Substitutions in a minibinder against an Actinomycetes anti-sigma factor antagonist

The binder covered a mostly helical face of an anti-sigma factor antagonist from Actinomycetes. Isoleucines and valines formed a hydrophobic patch on this surface, with a phenylalanine, a histidine and several charged side chains nearby. All structures and binding outcomes described here were computed, not measured.

Target sequence: MTPAGEIDHDTGQALRQTLDASSGAPRPRIVVDLSRVTFMDSTGINIFIAAHRNLTEADGWIRLAAPGEAVMRTLQIVGVDAVIDCRETLHQALSD

Starting binder, 77 residues: SFPREAIDLVAQANADLPNDVLRGIAAGKITDPKVRKKAEDVVAKLERKAKKISPRLAAILRKQTKLHKDMVESSAN

Modelled complex:
Amino acid sequence: MTPAGEIDHDTGQALRQTLDASSGAPRPRIVVDLSRVTFMDSTGINIFIAAHRNLTEADGWIRLAAPGEAVMRTLQIVGVDAVIDCRETLHQALSD
Amino acid sequence: SFPREAIDLVAQANADLPNDVLRGIAAGKITDPKVRKKAEDVVAKLERKAKKISPRLAAILRKQTKLHKDMVESSAN
Repeated sequence: MTPAGEIDHDTGQALRQTLDASSGAPRPRIVVDLSRVTFMDSTGINIFIAAHRNLTEADGWIRLAAPGEAVMRTLQIVGVDAVIDCRETLHQALSD
Repeated sequence: SFPREAIDLVAQANADLPNDVLRGIAAGKITDPKVRKKAEDVVAKLERKAKKISPRLAAILRKQTKLHKDMVESSAN
């Protein structure tokens, strides 16, 4: 899935709904392409943390791919990149 | 993978960061000393709690804090 622009309270609900719908499969495996995301606030981070919890409970995983510099700095400061698998490129995130 | 407590700790740190701090981090600079102090306090608290859960998580958070501090100091000089 490929969100774009800013992820905030107004735009995050569609992302949350998509992640929730995808987590219903057995062993769900989701790659989120962040290459078109220009900014992410705490709402976006919460969405990914919740998705990580849900997918891990279903014996699956979520990966964040290709975050830009601004988004990566945001992910790094709270420690998200240490607990959710972040890959530099979409290709790397899809490789398993 | 990290224990569930580490995920919860990251979620709490995210909830504690104001948007002005997050915008500064994303921009790669925080020029307001009060905003920088807020960021340093949240990260220090997070690092302290993370040591009790996972020393690897604490080391990663300490490295990120140092990188951010270096970036701010470079801008000030």

At the start, the binder's first helix laid Val10 against the target's Val78, Gly79, Val80 and Val83, and paired Asp8 with the target's Arg53. Its second helix covered the target's Phe39, Asp41 and Arg73, while the third and fourth helices met the stretch from Arg73 to Ala82. Each mutant carried one substitution in the incumbent, the best design up to that point, and was compared with it.

The first change, isoleucine 7 to threonine, left the predicted hold on the target neither tighter nor looser. From the first helix, Ile7 had rested against the target's His52, Arg53 and Val83. The smaller, more polar threonine kept His52 and Arg53 but no longer reached Val83, at no evident net cost. The starting design remained the incumbent.

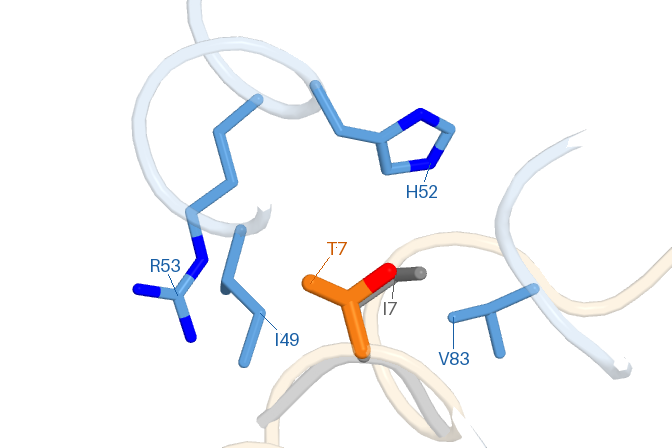
Isoleucine 7 (gray) to threonine (orange), with the target's Ile49, His52, Arg53 and Val83 in blue. Each close-up shows one of several predicted models, with close polar atoms joined by dashes; only those that persist from model to model count as bonds in the text.

Once the binder acquired histidine 68 to leucine, the modelled complex was far more stable. His68, in the fourth helix, had made no lasting contact with the target, whereas leucine settled against its Ile77. The binder's Gln64 also gained packing with Ile77 and a hydrogen bond to its backbone. Elsewhere, binder Ile7 traded the target's Arg53 for Ile49, and binder Arg4 lost its salt bridge to target Glu57. A better hydrophobic match around Ile77 probably outweighed that loss, and this mutant became the incumbent.

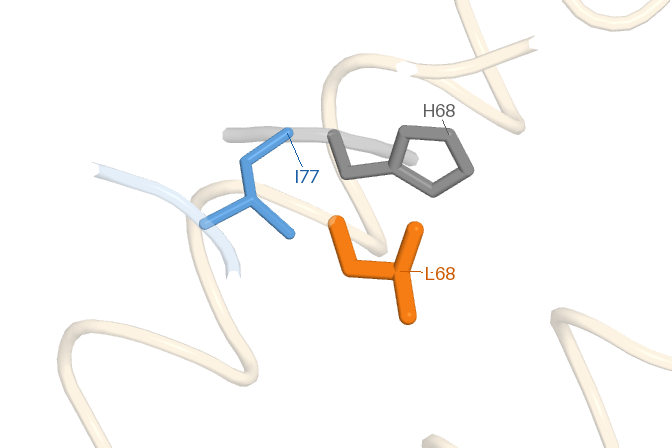
Histidine 68 to leucine beside the target's Ile77, with the old binder laid onto the new pose.

Incorporating aspartate 8 to asparagine did not appreciably alter predicted affinity. The salt bridge to the target's Arg53 became a hydrogen bond, and the binder's Leu17 came away from target Val78. A neutral polar partner seemed to serve the arginine adequately, but the substitution was not carried forward.

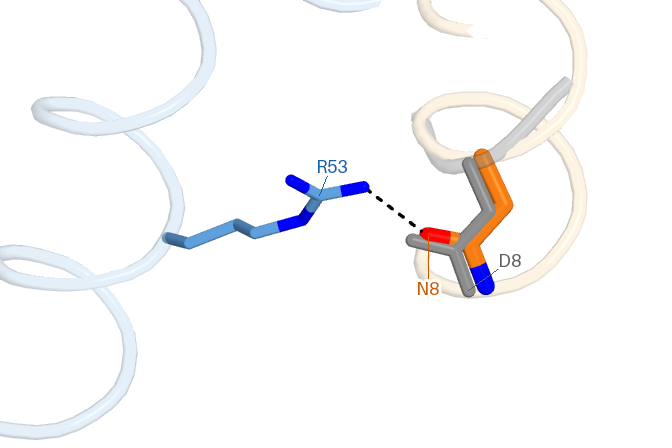
Aspartate 8 to asparagine, with the target's Arg53.

The leucine 67 to phenylalanine mutant was predicted to bind worse. Leu67, in the fourth helix, lay against the target's Gln76 and Ile77, and the ring kept both while adding Arg73. However, binder Met71 lost target Ile77, and binder Ile7 shifted from target Ile49 to Arg53. The bulkier ring may have disturbed the neighbouring packing, and leucine stayed.

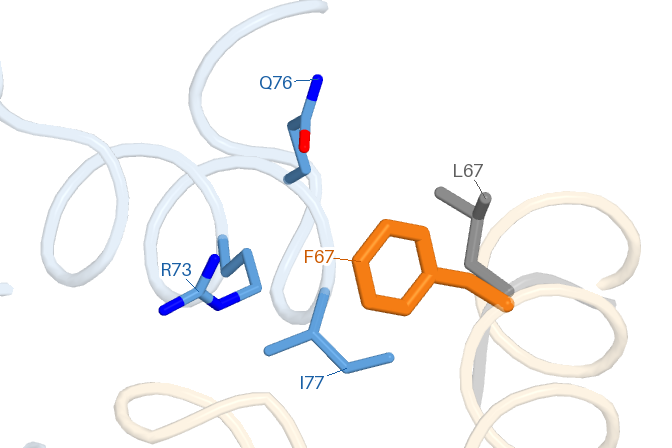
Leucine 67 to phenylalanine, with the target's Arg73, Gln76 and Ile77.

Changing valine 10 to tyrosine loosened the binder's computed hold. Tyrosine kept the target's Gly79 and Val83 but gave up Val78 and Val80. The binder's Ile7 and Ala11 both lost target Ile49, and Ile7 lost Val83 too. This suggested that a site suited to a compact hydrophobic residue could not take a phenol ring without displacing the first helix. Valine was retained.

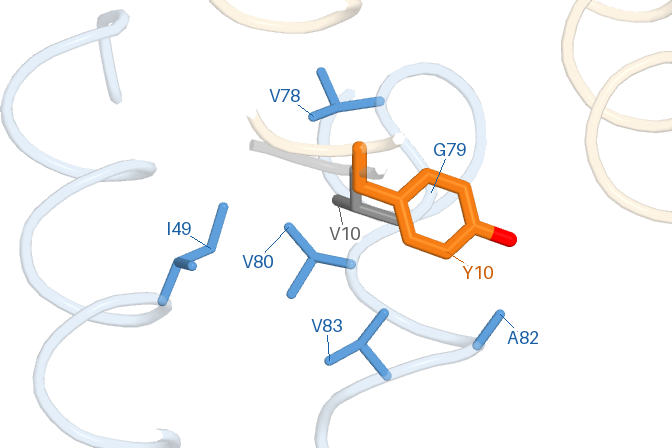
Valine 10 to tyrosine among the target's Ile49, Val78, Gly79, Val80 and Val83.

With alanine 26 to methionine, the complex was expected to be less stable. Ala26, in the second helix, touched the target's Phe39 and Ala70 and hydrogen-bonded through its backbone to Arg73. Methionine preserved these and reached the target's Val71 and Thr74 as well. Yet the binder lost Leu17's packing with Val78, Asn19's hydrogen bond to Ser42 and Arg23's salt bridge to Glu6. Making room for the longer side chain probably shifted the helix, and the mutant was set aside.

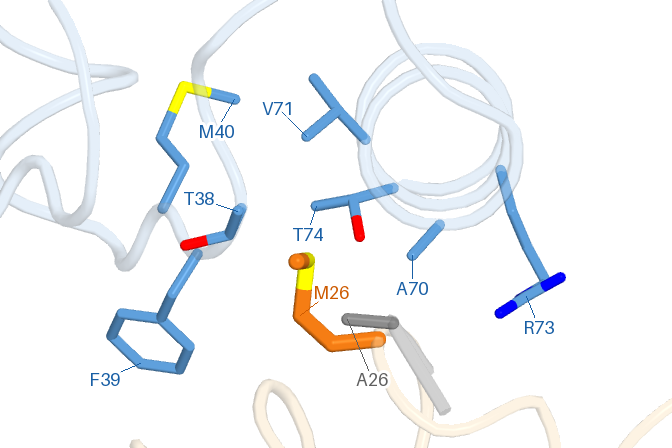
Alanine 26 to methionine, with the target's Phe39, Ala70, Val71, Arg73 and Thr74.

Incorporating isoleucine 7 to threonine, now alongside Leu68, boosted predicted affinity. In this background isoleucine contacted the target's Ile49, His52 and Val83, while threonine lay against His52 and Arg53. The substitution therefore restored an Arg53 contact, where earlier it had only preserved one. That difference might explain why a previously neutral change helped here. Thr7 joined the incumbent.

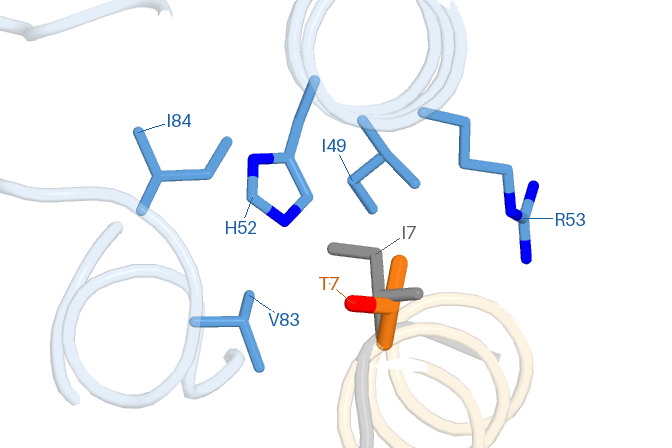
Isoleucine 7 to threonine, with the target's Ile49, His52, Arg53, Val83 and Ile84.

The threonine 7 to glycine mutant bound worse in the prediction. Without a side chain, the position lost the target's His52 and Arg53 and only grazed Ile49 and Val83. Binder Asn19 also lost its hydrogen bond to the backbone of target Ser42. Both the missing packing and glycine's low helix propensity could have contributed, and threonine stayed.

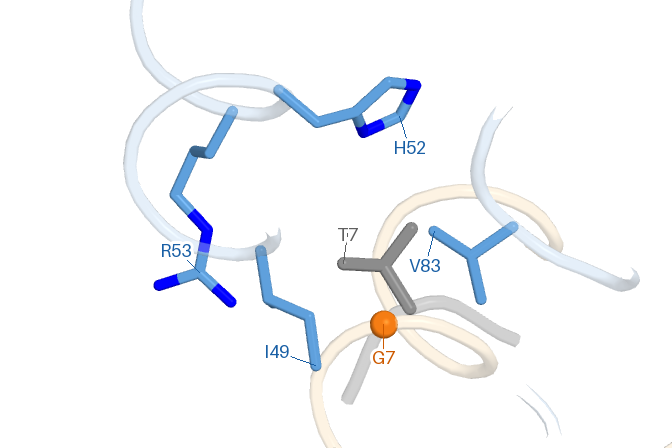
Threonine 7 to glycine, with the target's Ile49, His52, Arg53 and Val83.

The change of alanine 26 to leucine made the modelled hold looser. Leucine kept alanine's contacts and added the target's Thr74, but the binder's Leu17, Asn19 and Arg23 lost their respective interactions with Val78, Ser42 and Glu6. These losses echoed those with methionine, supporting the inference that bulk here bought local contact at the expense of the second helix's seating. Alanine was kept.

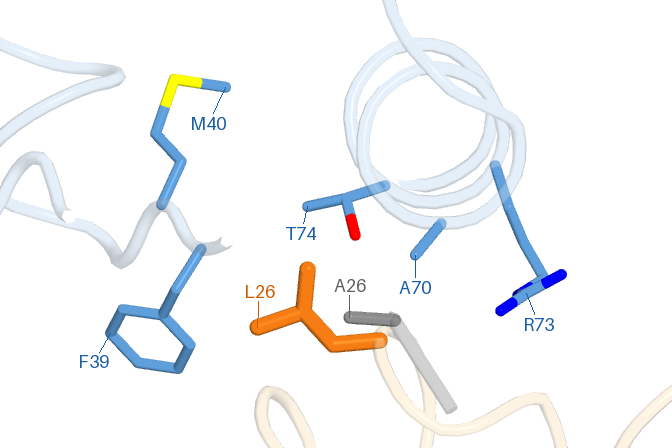
Alanine 26 to leucine, with the target's Phe39, Met40, Ala70, Arg73 and Thr74.

When the binder took on methionine 71 to tryptophan, the computed complex became less stable. The flexible methionine had reached from the fourth helix to the target's Ile77. Tryptophan found no consistent partner on the target, and binder Leu67 lost Ile77 as well. The rigid indole apparently fitted poorly here, and it was not adopted.

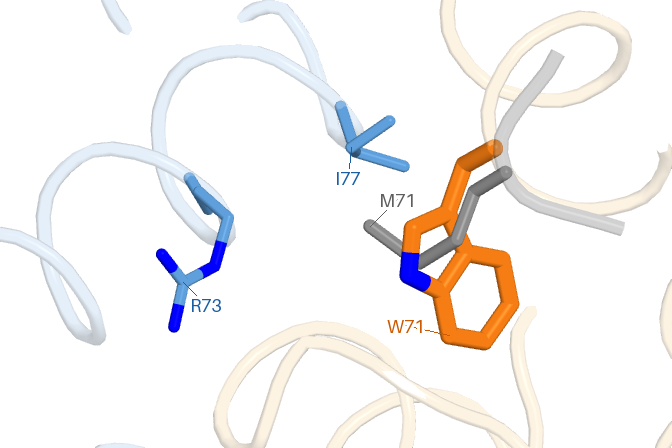
Methionine 71 to tryptophan, with the target's Arg73 and Ile77.

Introducing leucine 68 to tryptophan reduced expected affinity. Tryptophan still lay against the target's Ile77 and added a hydrogen bond to its backbone, while binder Thr7 gained one to target His52. However, binder Asn14 left target Ser42 for the backbone of Val78, and binder Val10 lost its packing with Val78. The rearrangement along the first helix may have cost more than the new bonds returned. Leu68 remained.

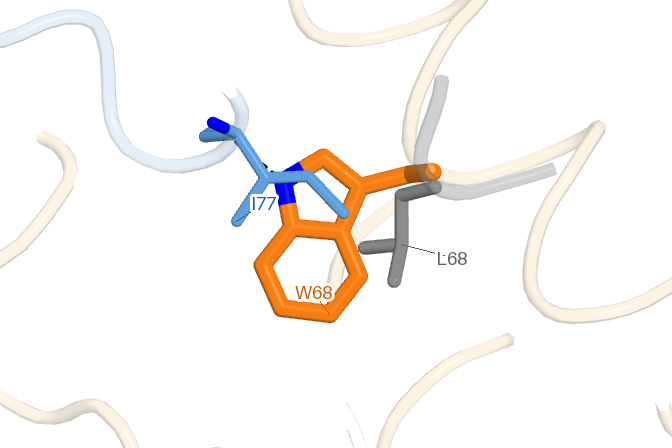
Leucine 68 to tryptophan beside the target's Ile77.

The leucine 46 to tryptophan mutant was predicted to bind far better. Leu46, in the third helix, had no persistent target contact, and tryptophan only brushed the target's Ile77. Elsewhere, binder Thr7 gained a hydrogen bond to target His52. These small differences did not explain so large a gain. The indole might have filled space between the binder's helices and steadied its binding face, though that was conjecture. This mutant became the incumbent.

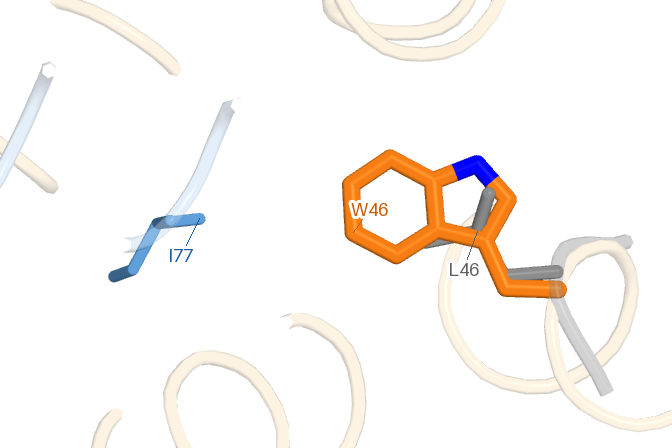
Leucine 46 to tryptophan, with the target's Ile77.

Changing glutamine 64 to arginine left the predicted hold far looser. From the fourth helix, glutamine had hydrogen-bonded to the backbone of the target's Ile77 and Val78 and nestled against both and Gly79. Arginine instead bonded to the backbone of target Gln76 and formed a salt bridge with Asp81, losing Val78. The binder also lost Thr7's hydrogen bond to His52, Leu17's contact with Val78 and Ile60's with Ala82. A new charge pair apparently could not replace the shorter amide's fit to the backbone, and glutamine stayed.

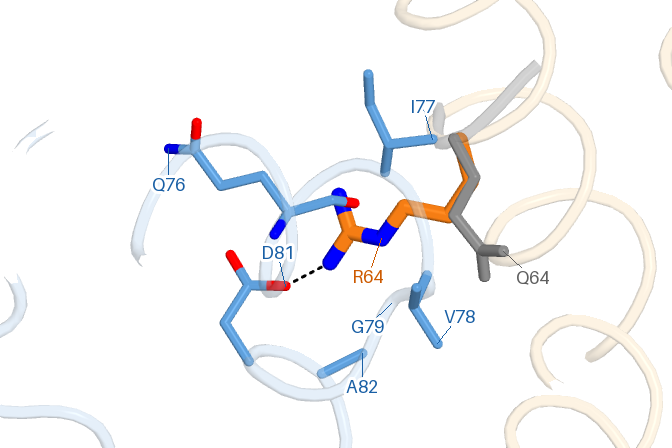
Glutamine 64 to arginine, with the target's Gln76, Ile77, Val78, Gly79 and Asp81.

With asparagine 14 to leucine, the modelled complex was about as stable as before. This first-helix position gave up its hydrogen bond to the backbone of the target's Ser42, kept packing with Ser42, Ile45 and Val78, and added Asn46. Binder Leu17 and Ile25 lost packing with target Val78 and Arg73, respectively. Extra nonpolar contact may have balanced the losses, and the incumbent was unchanged.

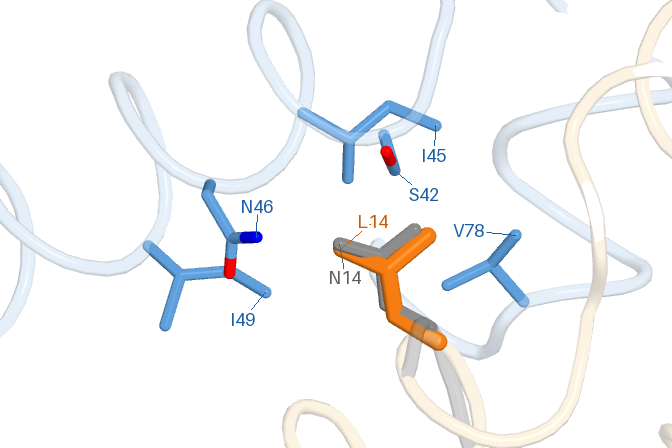
Asparagine 14 to leucine, with the target's Ser42, Ile45, Asn46, Ile49 and Val78.

Incorporating alanine 27 to glutamine left computed affinity essentially unaltered. Both side chains only skimmed the target's Arg73, so this second-helix position seemed too peripheral for the amide to matter. Alanine was retained.

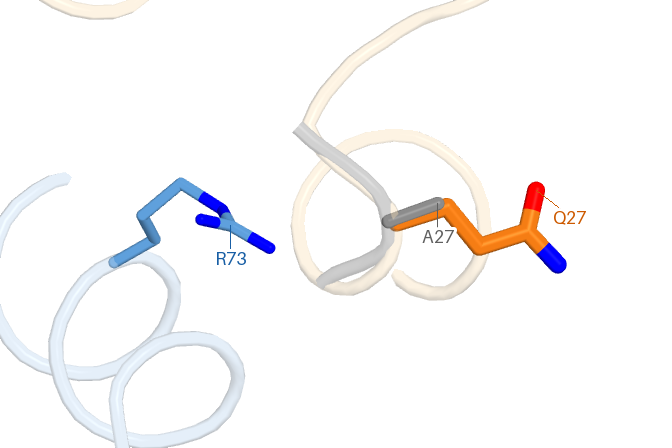
Alanine 27 to glutamine near the target's Arg73.

The alanine 6 to serine mutant was expected to bind about as well as the incumbent. Either small residue made only glancing contact from the first helix to the target's Val83, and the hydroxyl gained no target partner. The substitution was not kept.

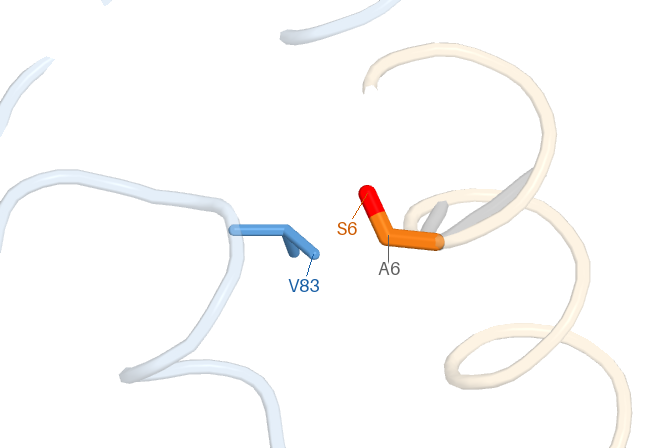
Alanine 6 to serine near the target's Val83.

The change of asparagine 19 to aspartate made the predicted hold neither tighter nor looser. Asn19, in the second helix, had touched the target's Asp41 and hydrogen-bonded to the backbone of Ser42. Aspartate lost these interactions and placed a negative charge near Asp41. The contacts did not explain why this carried no clear penalty. Asparagine stayed.

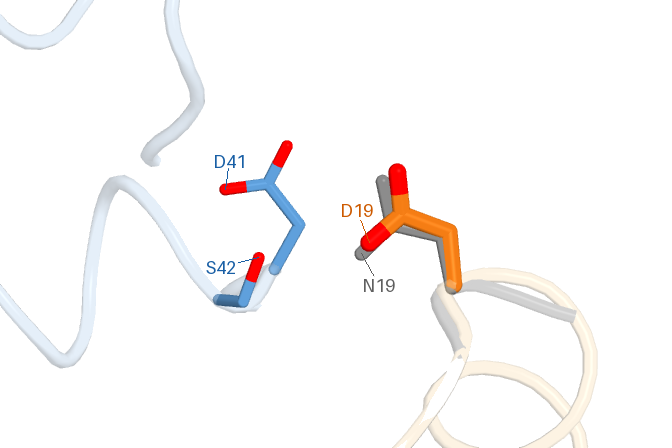
Asparagine 19 to aspartate, with the target's Asp41 and Ser42.

The best design of the series combined isoleucine 7 to threonine, leucine 46 to tryptophan and histidine 68 to leucine. It was predicted to bind far better than the start, and its interface was modelled with confidence.

Final sequence: SFPREATDLVAQANADLPNDVLRGIAAGKITDPKVRKKAEDVVAKWERKAKKISPRLAAILRKQTKLLKDMVESSAN

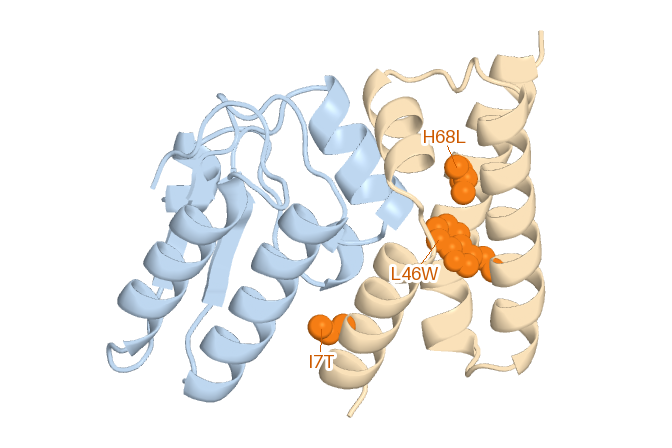
The final complex, with the target pale blue, the binder pale orange and the substituted Thr7, Trp46 and Leu68 as orange spheres.

Overall, the predictions favored a binder that surrounded the target's Ile77 with nonaromatic hydrophobic side chains, supplied by Ile25, Leu67, Leu68 and Met71, and used the amide of Gln64 to bond to the backbone of target Ile77 and Val78. They also favored tryptophan at binder position 46, at the fringe of the interface. On the first helix they preferred compact Val10 against the target's valines and, with Leu68 present, small polar Thr7 beside target His52 and Arg53. On the second they preferred Ala26 against target Phe39, with binder Arg23 paired to target Glu6.

Binder positions 6, 8, 14, 19 and 27 tolerated the single alternative tried at each. The predictions disfavored glycine at 7, arginine at 64, long side chains at 26 and the aromatic residues tried at 10, 67, 68 and 71. Several of these added a local contact while others were lost, so the modelled preference was for side chains sized to keep the whole binding face seated.